The target was a bacterial BrnT family toxin.

Target sequence: MYNYAYNIQMAYQWDNNKAATNLRKHGIDFADAVSVFSDDLAITIPDERFNEERFITIGVDALGRVLVVIYTWRDQEIRLISARPATRQEQRQYFEG

Starting antibody Fv, numbered sequentially along each chain: VH: EVQLVQSGAEVKKPGESLKISCKGSGYIFSLFSLGWVRQMPGKGLEWMGIILLQINDTRYSPSFQGQVTISADKSITTAYLQWSSLKASDTAMYYCARDIKKGIDPNIHWGQGTLVTVSS VL: DIVMTQTPLSSPVTLGQPASISCRSSQSLLDEDGDTELYWLQQRPGQPPRLLIYEVSNRASGVPDRFSGSGAGTDFTLKISRVEAEDVGVYYCMQSQGSYETFGGGTKVEIK

The predicted pose of the binder on its target:
């Protein structure tokens, strides 16, 4: 029995125009940002600023950056909405929390 | 200091091609987005399109899709706006602008403008 | 496309008096990070535009404090508390929420 046979592969999606805008604004590529969801120490909270049910994950990506990623669930996929570098205060929250 | 220096004014006839330039200095060219803005005589500002130099991706506003080509040469830190066949309605001032990047530079930096006159 | 509507088209103002410029967007400019992507530009006669206000209310470097921005959602205002001769020009609101920026039609401020 193989190791990956027990894992459900996380699937990701996003709007390409939002990804381009996010890269322009924040310098973060959504394709790189998805690696925060492999961070076992990531902090996830609900985002109550919008009528849509959204989540905020603060975690470390594969490049060692602390990111703040906003997303929603679409069916069984994570739909990325925004990804940006964490502020110094948010980095502190991640490391102390 | 951030500077954007554009090529000089152009007087052209309808049907001619044209390529104008915008040379950036004082910053890391490939880390920012650079856009082109048209201002027709006596009119307001219009974003034409933008190049995301980090990934070499170019996006056009719907009004300009297929009407112009935006490109860049990173080795000489220069962006271009290009027409294959000018129309009289292309007569305008054209600005290049380095877009905002949050957490780094909240400002927009503008070139001095390039006046393009297209007349028979 | 996010449509930006500015009023008035022209604002003749007596020197030293206030001016107020309105901008309305066709959809909310609140982005996914909780920032509002509304900007104000000034274009003096014969010059390229320059940024005055970023994210609704923050003055860009070197902008005098007589300029202030306010608003939320879809309704925004630029105020000049006491208009000076150097404030003559055209003022534009700009949104950066969409995949490409769009501008308002502009408001010409002039001394009457």
């Amino acid at each position: 029995m193989y190791n990956y046979a027990y894992n459900i592969q996380m699937a990701y999606q996003w709007d390409n125009n939002k990804a381009a805008t996010n890269l322009r604004k924040h310098g973060i590529d959504f394709a790189d940002a998805v690696s925060v969801f492999s961070d076992d120490l990531a902090i996830t909270i609900p985002d109550e600023r919008f009528n849509e049910e959204r989540f905020i994950t603060i975690g470390v990506d594969a490049l060692g950056r602390v990111l703040v990623v906003i997303y929603t669930w679409r069916d069984q996929e994570i739909r990325l909405i925004s990804a940006r570098p964490a502020t110094r205060q948010e980095q502190r929250q991640y490391f102390e929390g | 200091e951030v500077q954007l220096v554009q090529s000089g004014a152009e007087v052209k006839k309808p049907g001619e091609s044209l390529k104008i330039s915008c040379k950036g200095s004082g910053y890391i060219f490939s880390l920012f987005s650079l856009g082109w803005v048209r201002q027709m005589p006596g009119k307001g500002l219009e974003w034409m399109g933008i190049i995301l130099l980090q990934i070499n991706d170019t996006r056009y506003s719907p009004s300009f899709q297929g009407q112009v080509t935006i490109s860049a040469d990173k080795s000489i830190t220069t962006a271009y706006l290009q027409w294959s066949s000018l129309k009289a309605s292309d007569t305008a001032m054209y600005y290049c602008a380095r877009d905002i990047k949050k957490g780094i530079d909240p400002n927009i930096h503008w070139g001095q403008g390039t006046l393009v006159t297209v007349s028979s | 496309d996010i449509v930006m509507t500015q009023t008035p088209l022209s604002s003749p103002v007596t020197l030293g008096q206030p001016a107020s410029i309105s901008c309305r967007s066709s959809q909310s400019l609140l982005d996914e990070d909780g920032d509002t992507e509304l900007y104000w530009l000034q274009q003096r006669p014969g010059q390229p535009p320059r940024l005055l206000i970023y994210e609704v209310s923050n003055r860009a470097s070197g902008v005098p404090d007589r300029f202030s921005g306010s608003g939320a959602g879809t309704d925004f205002t630029l105020k000049i508390s006491r208009v000076e001769a150097e404030d003559v020009g055209v003022y534009y609101c700009m949104q950066s929420q969409g995949s490409y920026e769009t501008f308002g039609g502009g408001t010409k401020v002039e001394i009457k």

Every structure and binding outcome here was computed, not measured.

The first candidate was H:K102W, in CDR-H3 (H: and L: mark the antibody's heavy and light chains, and target residues have no prefix). The short version was that predicted binding got worse. The lysine had made a backbone-to-backbone hydrogen bond with K25, despite bringing two positive charges close together. Tryptophan removed that charge but gave no reliable pose to interpret. The starting design remained the template, the running best on which each swap was made.

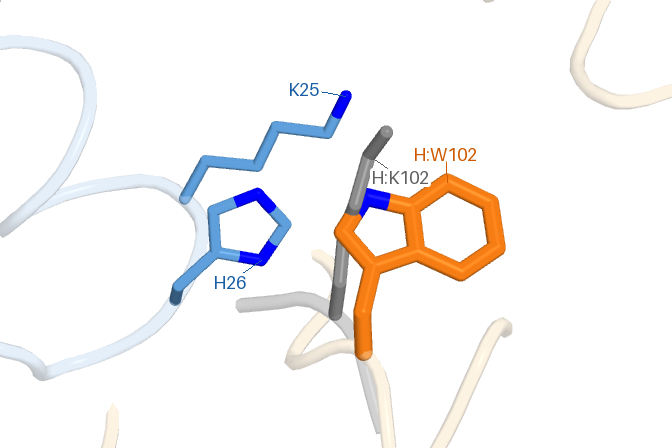
H:K102W is shown with the old side chain in gray, the new one in orange, and target residues K25 and H26 in blue. Only one of the repeated predictions is pictured each time, with dashes for its possible hydrogen bonds; only those that persist from model to model count as bonds in the text.

The H:S33Y variant, modelled in complex with the target, seemed a weaker binder. This CDR-H1 serine had rested against R24, and the tyrosine could not be placed with confidence. There may have been too little room for a ring.

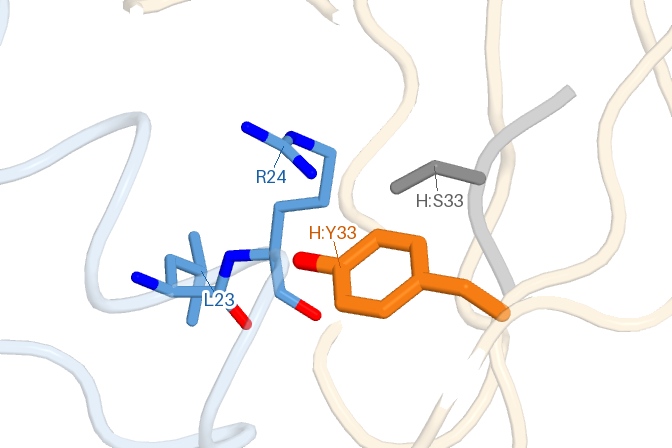
H:S33Y is shown beside target residues L23 and R24.

Binding was evaluated for L:G98I, in CDR-L3, and the swap was predicted to hurt. The glycine had only grazed T21 and R24, and the isoleucine model was too uncertain to reveal a cause.

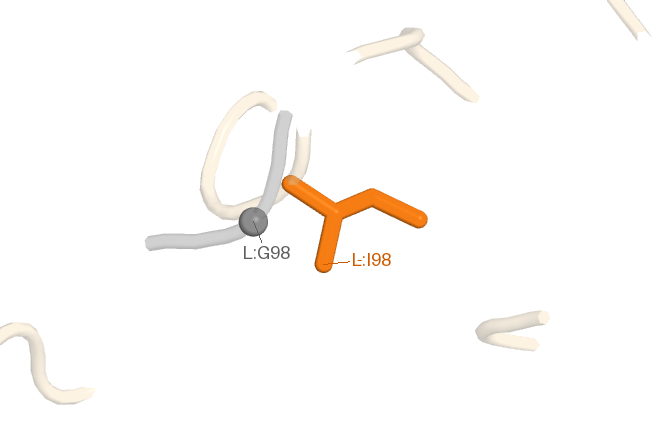
L:G98I is shown with no target residue near enough to draw.

For H:K102R, the prediction in short was worse binding. Arginine preserved the positive charge near K25, yet like tryptophan it gave no trustworthy pose. Perhaps neither bulkier end group fitted where the backbones met, but the models could not settle that.

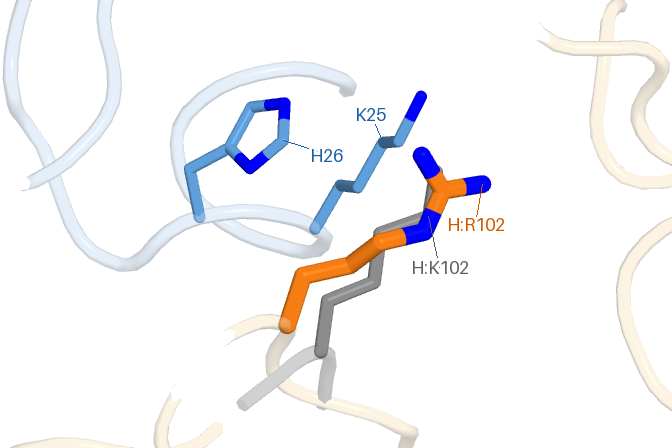
H:K102R is shown with target residues K25 and H26.

Modelled with the target, L:E32D looked a stronger binder and became the template. In CDR-L1, the glutamate had formed a salt bridge with K18, made a backbone hydrogen bond to R49 and leaned on I81. Aspartate kept the K18 and I81 contacts, gave up the R49 bond and added a salt bridge to R54. Being a methylene shorter apparently put the carboxylate where both basic residues could reach it.

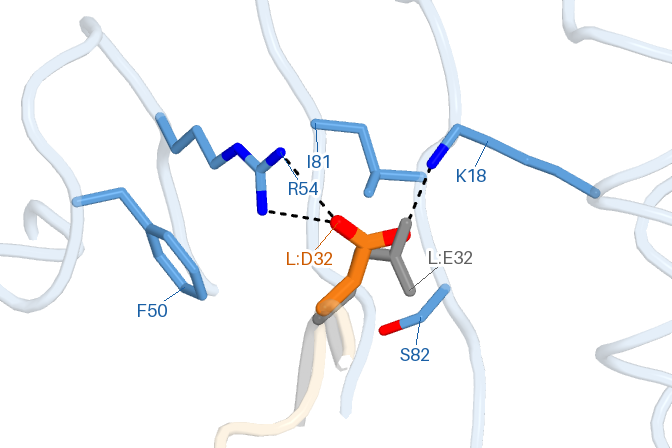
L:E32D is shown among target residues K18, F50, R54, I81 and S82.

When L:S99I was evaluated, it helped predicted binding and was carried forward. The CDR-L3 serine had merely brushed N17 and T21. Isoleucine lay against A20 and R24 on the target helix, and its backbone hydrogen-bonded to T21. Its neighbors gained backbone hydrogen bonds too, L:S96 and L:G98 to R24 and L:Q97 to K25. Covering the alanine methyl and the arginine's aliphatic stem probably helped seat the whole loop.

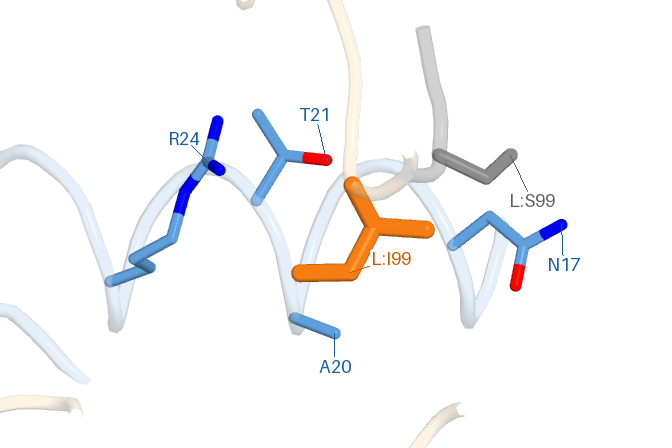
L:S99I is shown with target residues N17, A20, T21 and R24.

The short version for L:G98L was no expected change in binding, so the template kept its glycine. Both residues hydrogen-bonded to R24 through the backbone, and the leucine side chain found no partner. Elsewhere, H:K102 gained packing against K25 while L:Q97 lost its bond to that residue.

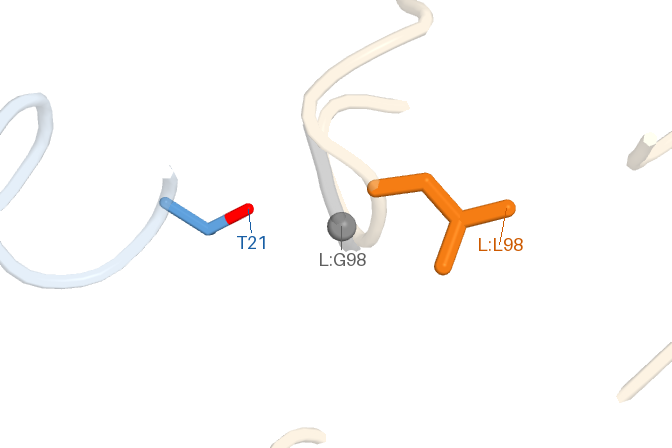
L:G98L is shown near target residue T21.

In the modelled complex, L:S96M appeared to bind more strongly, and it joined the template. Methionine retained this CDR-L3 position's backbone hydrogen bonds to R24 and K25, but replaced the serine's side-chain hydrogen bond to R24 with packing. The gain came even though H:D99 lost its salt bridge to R24, suggesting that enclosing this arginine mattered more than surrounding it with polar partners.

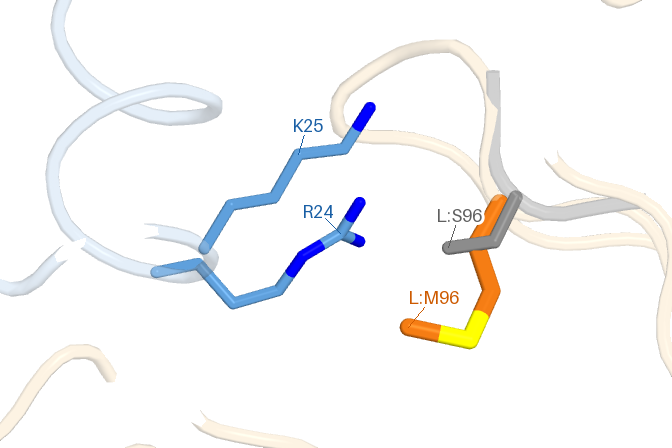
L:S96M is shown beside target residues R24 and K25.

Binding was computed for H:I50D, in CDR-H2, and the swap hurt it badly. Isoleucine had packed against R24, whereas aspartate formed a salt bridge with it, as did H:D57. Meanwhile H:R59 lost its hydrogen bond to N17 and came up against the like-charged R24, H:L52 left A20, and H:D99 stopped packing against R24. The new ion pairs presumably could not repay the cost of shedding water and disturbing a snug nonpolar contact. Isoleucine stayed.

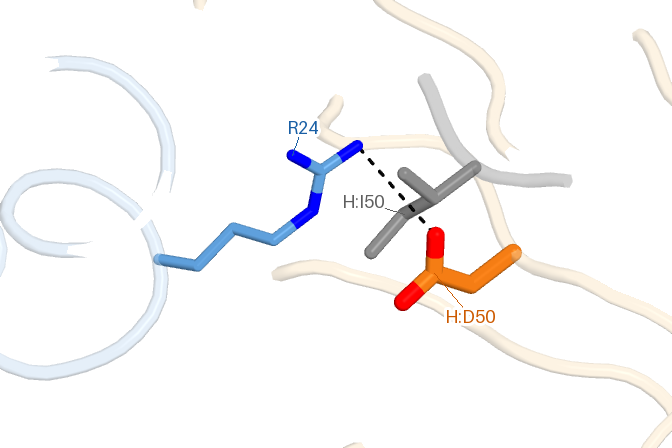
H:I50D is shown with target residue R24.

Put briefly, H:S33G was expected to weaken binding and was not kept. Serine touched R24 only lightly in this template, and glycine made no lasting target contact. H:D99 regained its R24 salt bridge and H:K102 packed against K25, without rescuing the candidate. With tyrosine also unfavorable, the position seemed to need a small side chain, perhaps because glycine left the backbone too flexible.

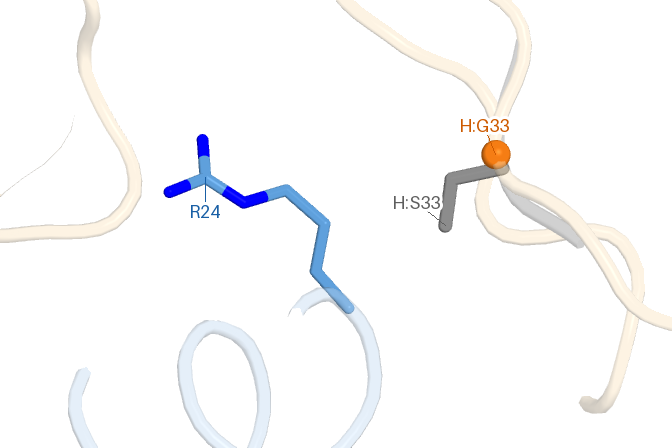
H:S33G is shown near target residue R24.

The L:D32I variant seemed a weaker binder when modelled, so aspartate remained. Isoleucine nestled against F50, R54, I81 and S82 but forfeited the salt bridges to K18 and R54. Nearby, L:D33 and L:D35 gained salt bridges to K25, while L:D33 lost its backbone bond to R49 and L:E37 its packing against K25. Broader packing apparently could not replace a well-placed negative charge here.

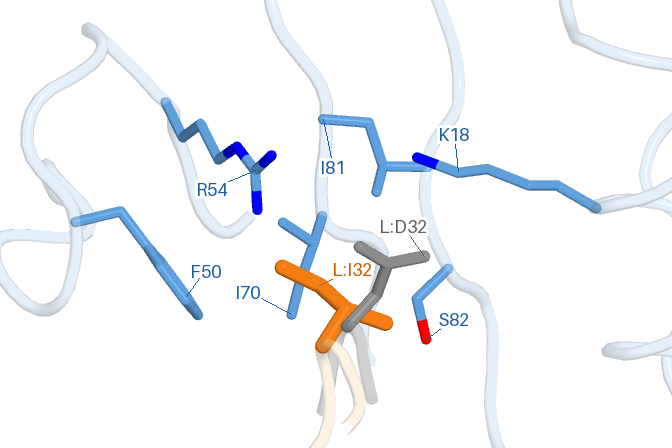
L:D32I is shown among target residues K18, F50, R54, I70, I81 and S82.

On evaluation, H:L52V hurt predicted binding and was dropped. The CDR-H2 leucine had covered A20 and R24, while the shorter valine contacted L23 instead. Around R24, H:S33 gained packing and H:D99 traded packing for a salt bridge, but L:M96 lost both its packing and its backbone bond to that arginine. Leucine's reach probably helped hold this cluster together.

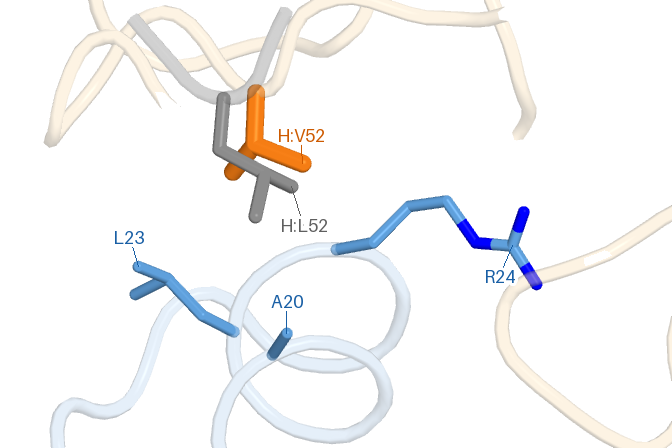
H:L52V is shown with target residues A20, L23 and R24.

For H:K101W, the short answer was no predicted change, and lysine stayed. This CDR-H3 lysine had hydrogen-bonded to the backbone of L23 and R24 and lain against H26 and G27. Tryptophan preserved the packing and bonded to the H26 backbone instead. Both side chains can donate a hydrogen bond, which may have made this an even exchange at the end of the helix.

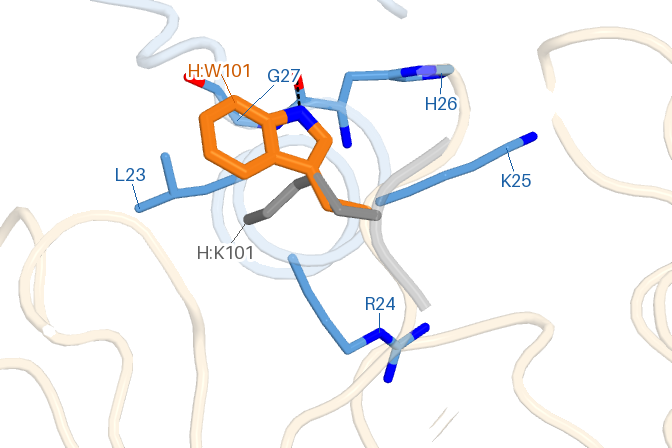
H:K101W is shown alongside target residues L23, R24, K25, H26 and G27.

Modelled in the complex, L:G98T appeared a stronger binder and became the template. Threonine made the same backbone hydrogen bond to R24 as glycine. The differences lay around K25, which gained salt bridges from L:D33 and L:D35 and packing from H:K102, whose charge no longer sat so close, while losing L:E37 packing and the L:Q97 bond. Those bridges had also appeared with L:D32I and H:K101W without a net benefit, so the contacts did not fully explain the gain. A small polar side chain may have suited the loop, given that leucine was neutral and isoleucine, on an earlier template, unfavorable.

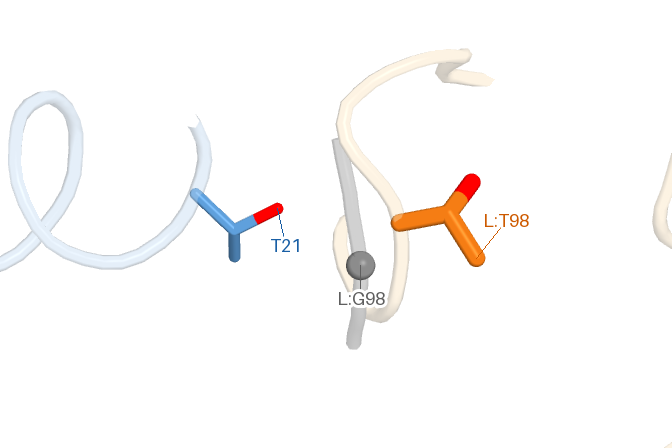
L:G98T is shown near target residue T21.

Binding was evaluated for L:D35S, in CDR-L1, and was predicted to suffer, so the swap was left out. The salt bridge to K25 became a hydrogen bond, H:K102's charge again approached K25, and L:D33 lost its bond to S82. A new bridge from L:D31 to K18 did not compensate. The full negative charge beside K25 seemed to matter.

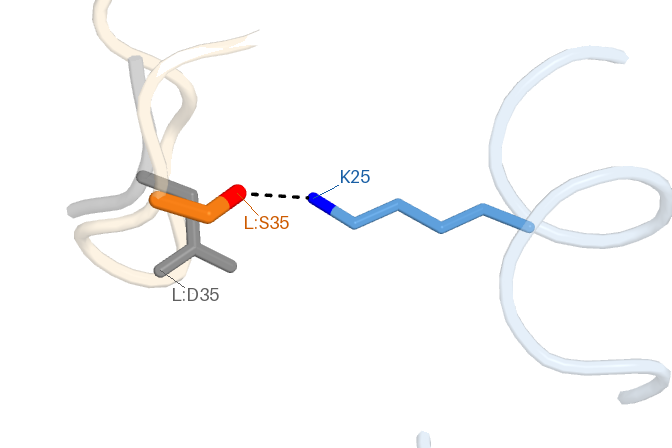
L:D35S is shown with target residue K25.

The short version for L:Y100N was no change in predicted binding, and the template stood. The CDR-L3 tyrosine had scarcely reached N17, and asparagine held no steady contact. Next door, L:I99 exchanged its T21 backbone bond for one to R24 and packed against T21. The ring apparently contributed little to the interface.

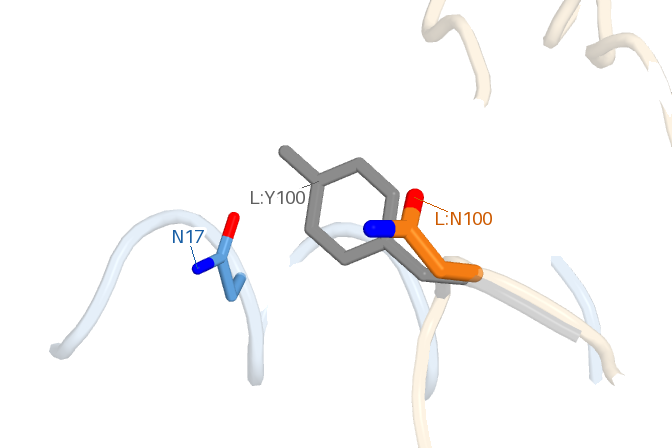
L:Y100N is shown near target residue N17.

The best design overall carried L:E32D/S96M/G98T/S99I. It had a confidently modelled interface and was predicted to bind far better than the start.

Final sequence: VH: EVQLVQSGAEVKKPGESLKISCKGSGYIFSLFSLGWVRQMPGKGLEWMGIILLQINDTRYSPSFQGQVTISADKSITTAYLQWSSLKASDTAMYYCARDIKKGIDPNIHWGQGTLVTVSS VL: DIVMTQTPLSSPVTLGQPASISCRSSQSLLDDDGDTELYWLQQRPGQPPRLLIYEVSNRASGVPDRFSGSGAGTDFTLKISRVEAEDVGVYYCMQMQTIYETFGGGTKVEIK

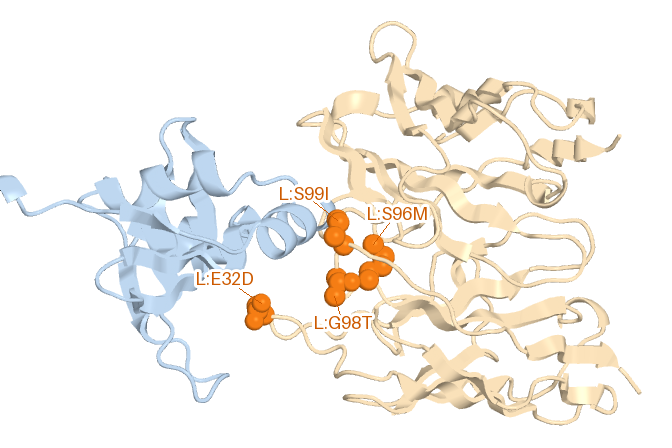
The whole final complex is shown with the target in pale blue, the binder in pale orange and the side chains that differ from the start as orange spheres.

Taken together, the predictions favored a binder that wrapped the helix face at A20, L23 and R24 in nonpolar side chains. These were isoleucine at H:50 and L:99, leucine at H:52 and methionine at L:96, with L:E101 supplying a countercharge to R24. They also favored an acidic CDR-L1, with a short aspartate at L:32 bridging K18 and R54, and L:D35 joining L:D31, L:D33 and L:E37 around K25. Small polar residues did best at H:33 (serine) and L:98 (threonine), and lysine at H:102, while H:101 tolerated tryptophan and L:100 asparagine. The predictions argued against removing the charge at L:32 or L:35, shortening H:52, enlarging H:102, or putting tyrosine or glycine at H:33, and most strongly against trading the nonpolar packing of H:50 for another acid beside R24.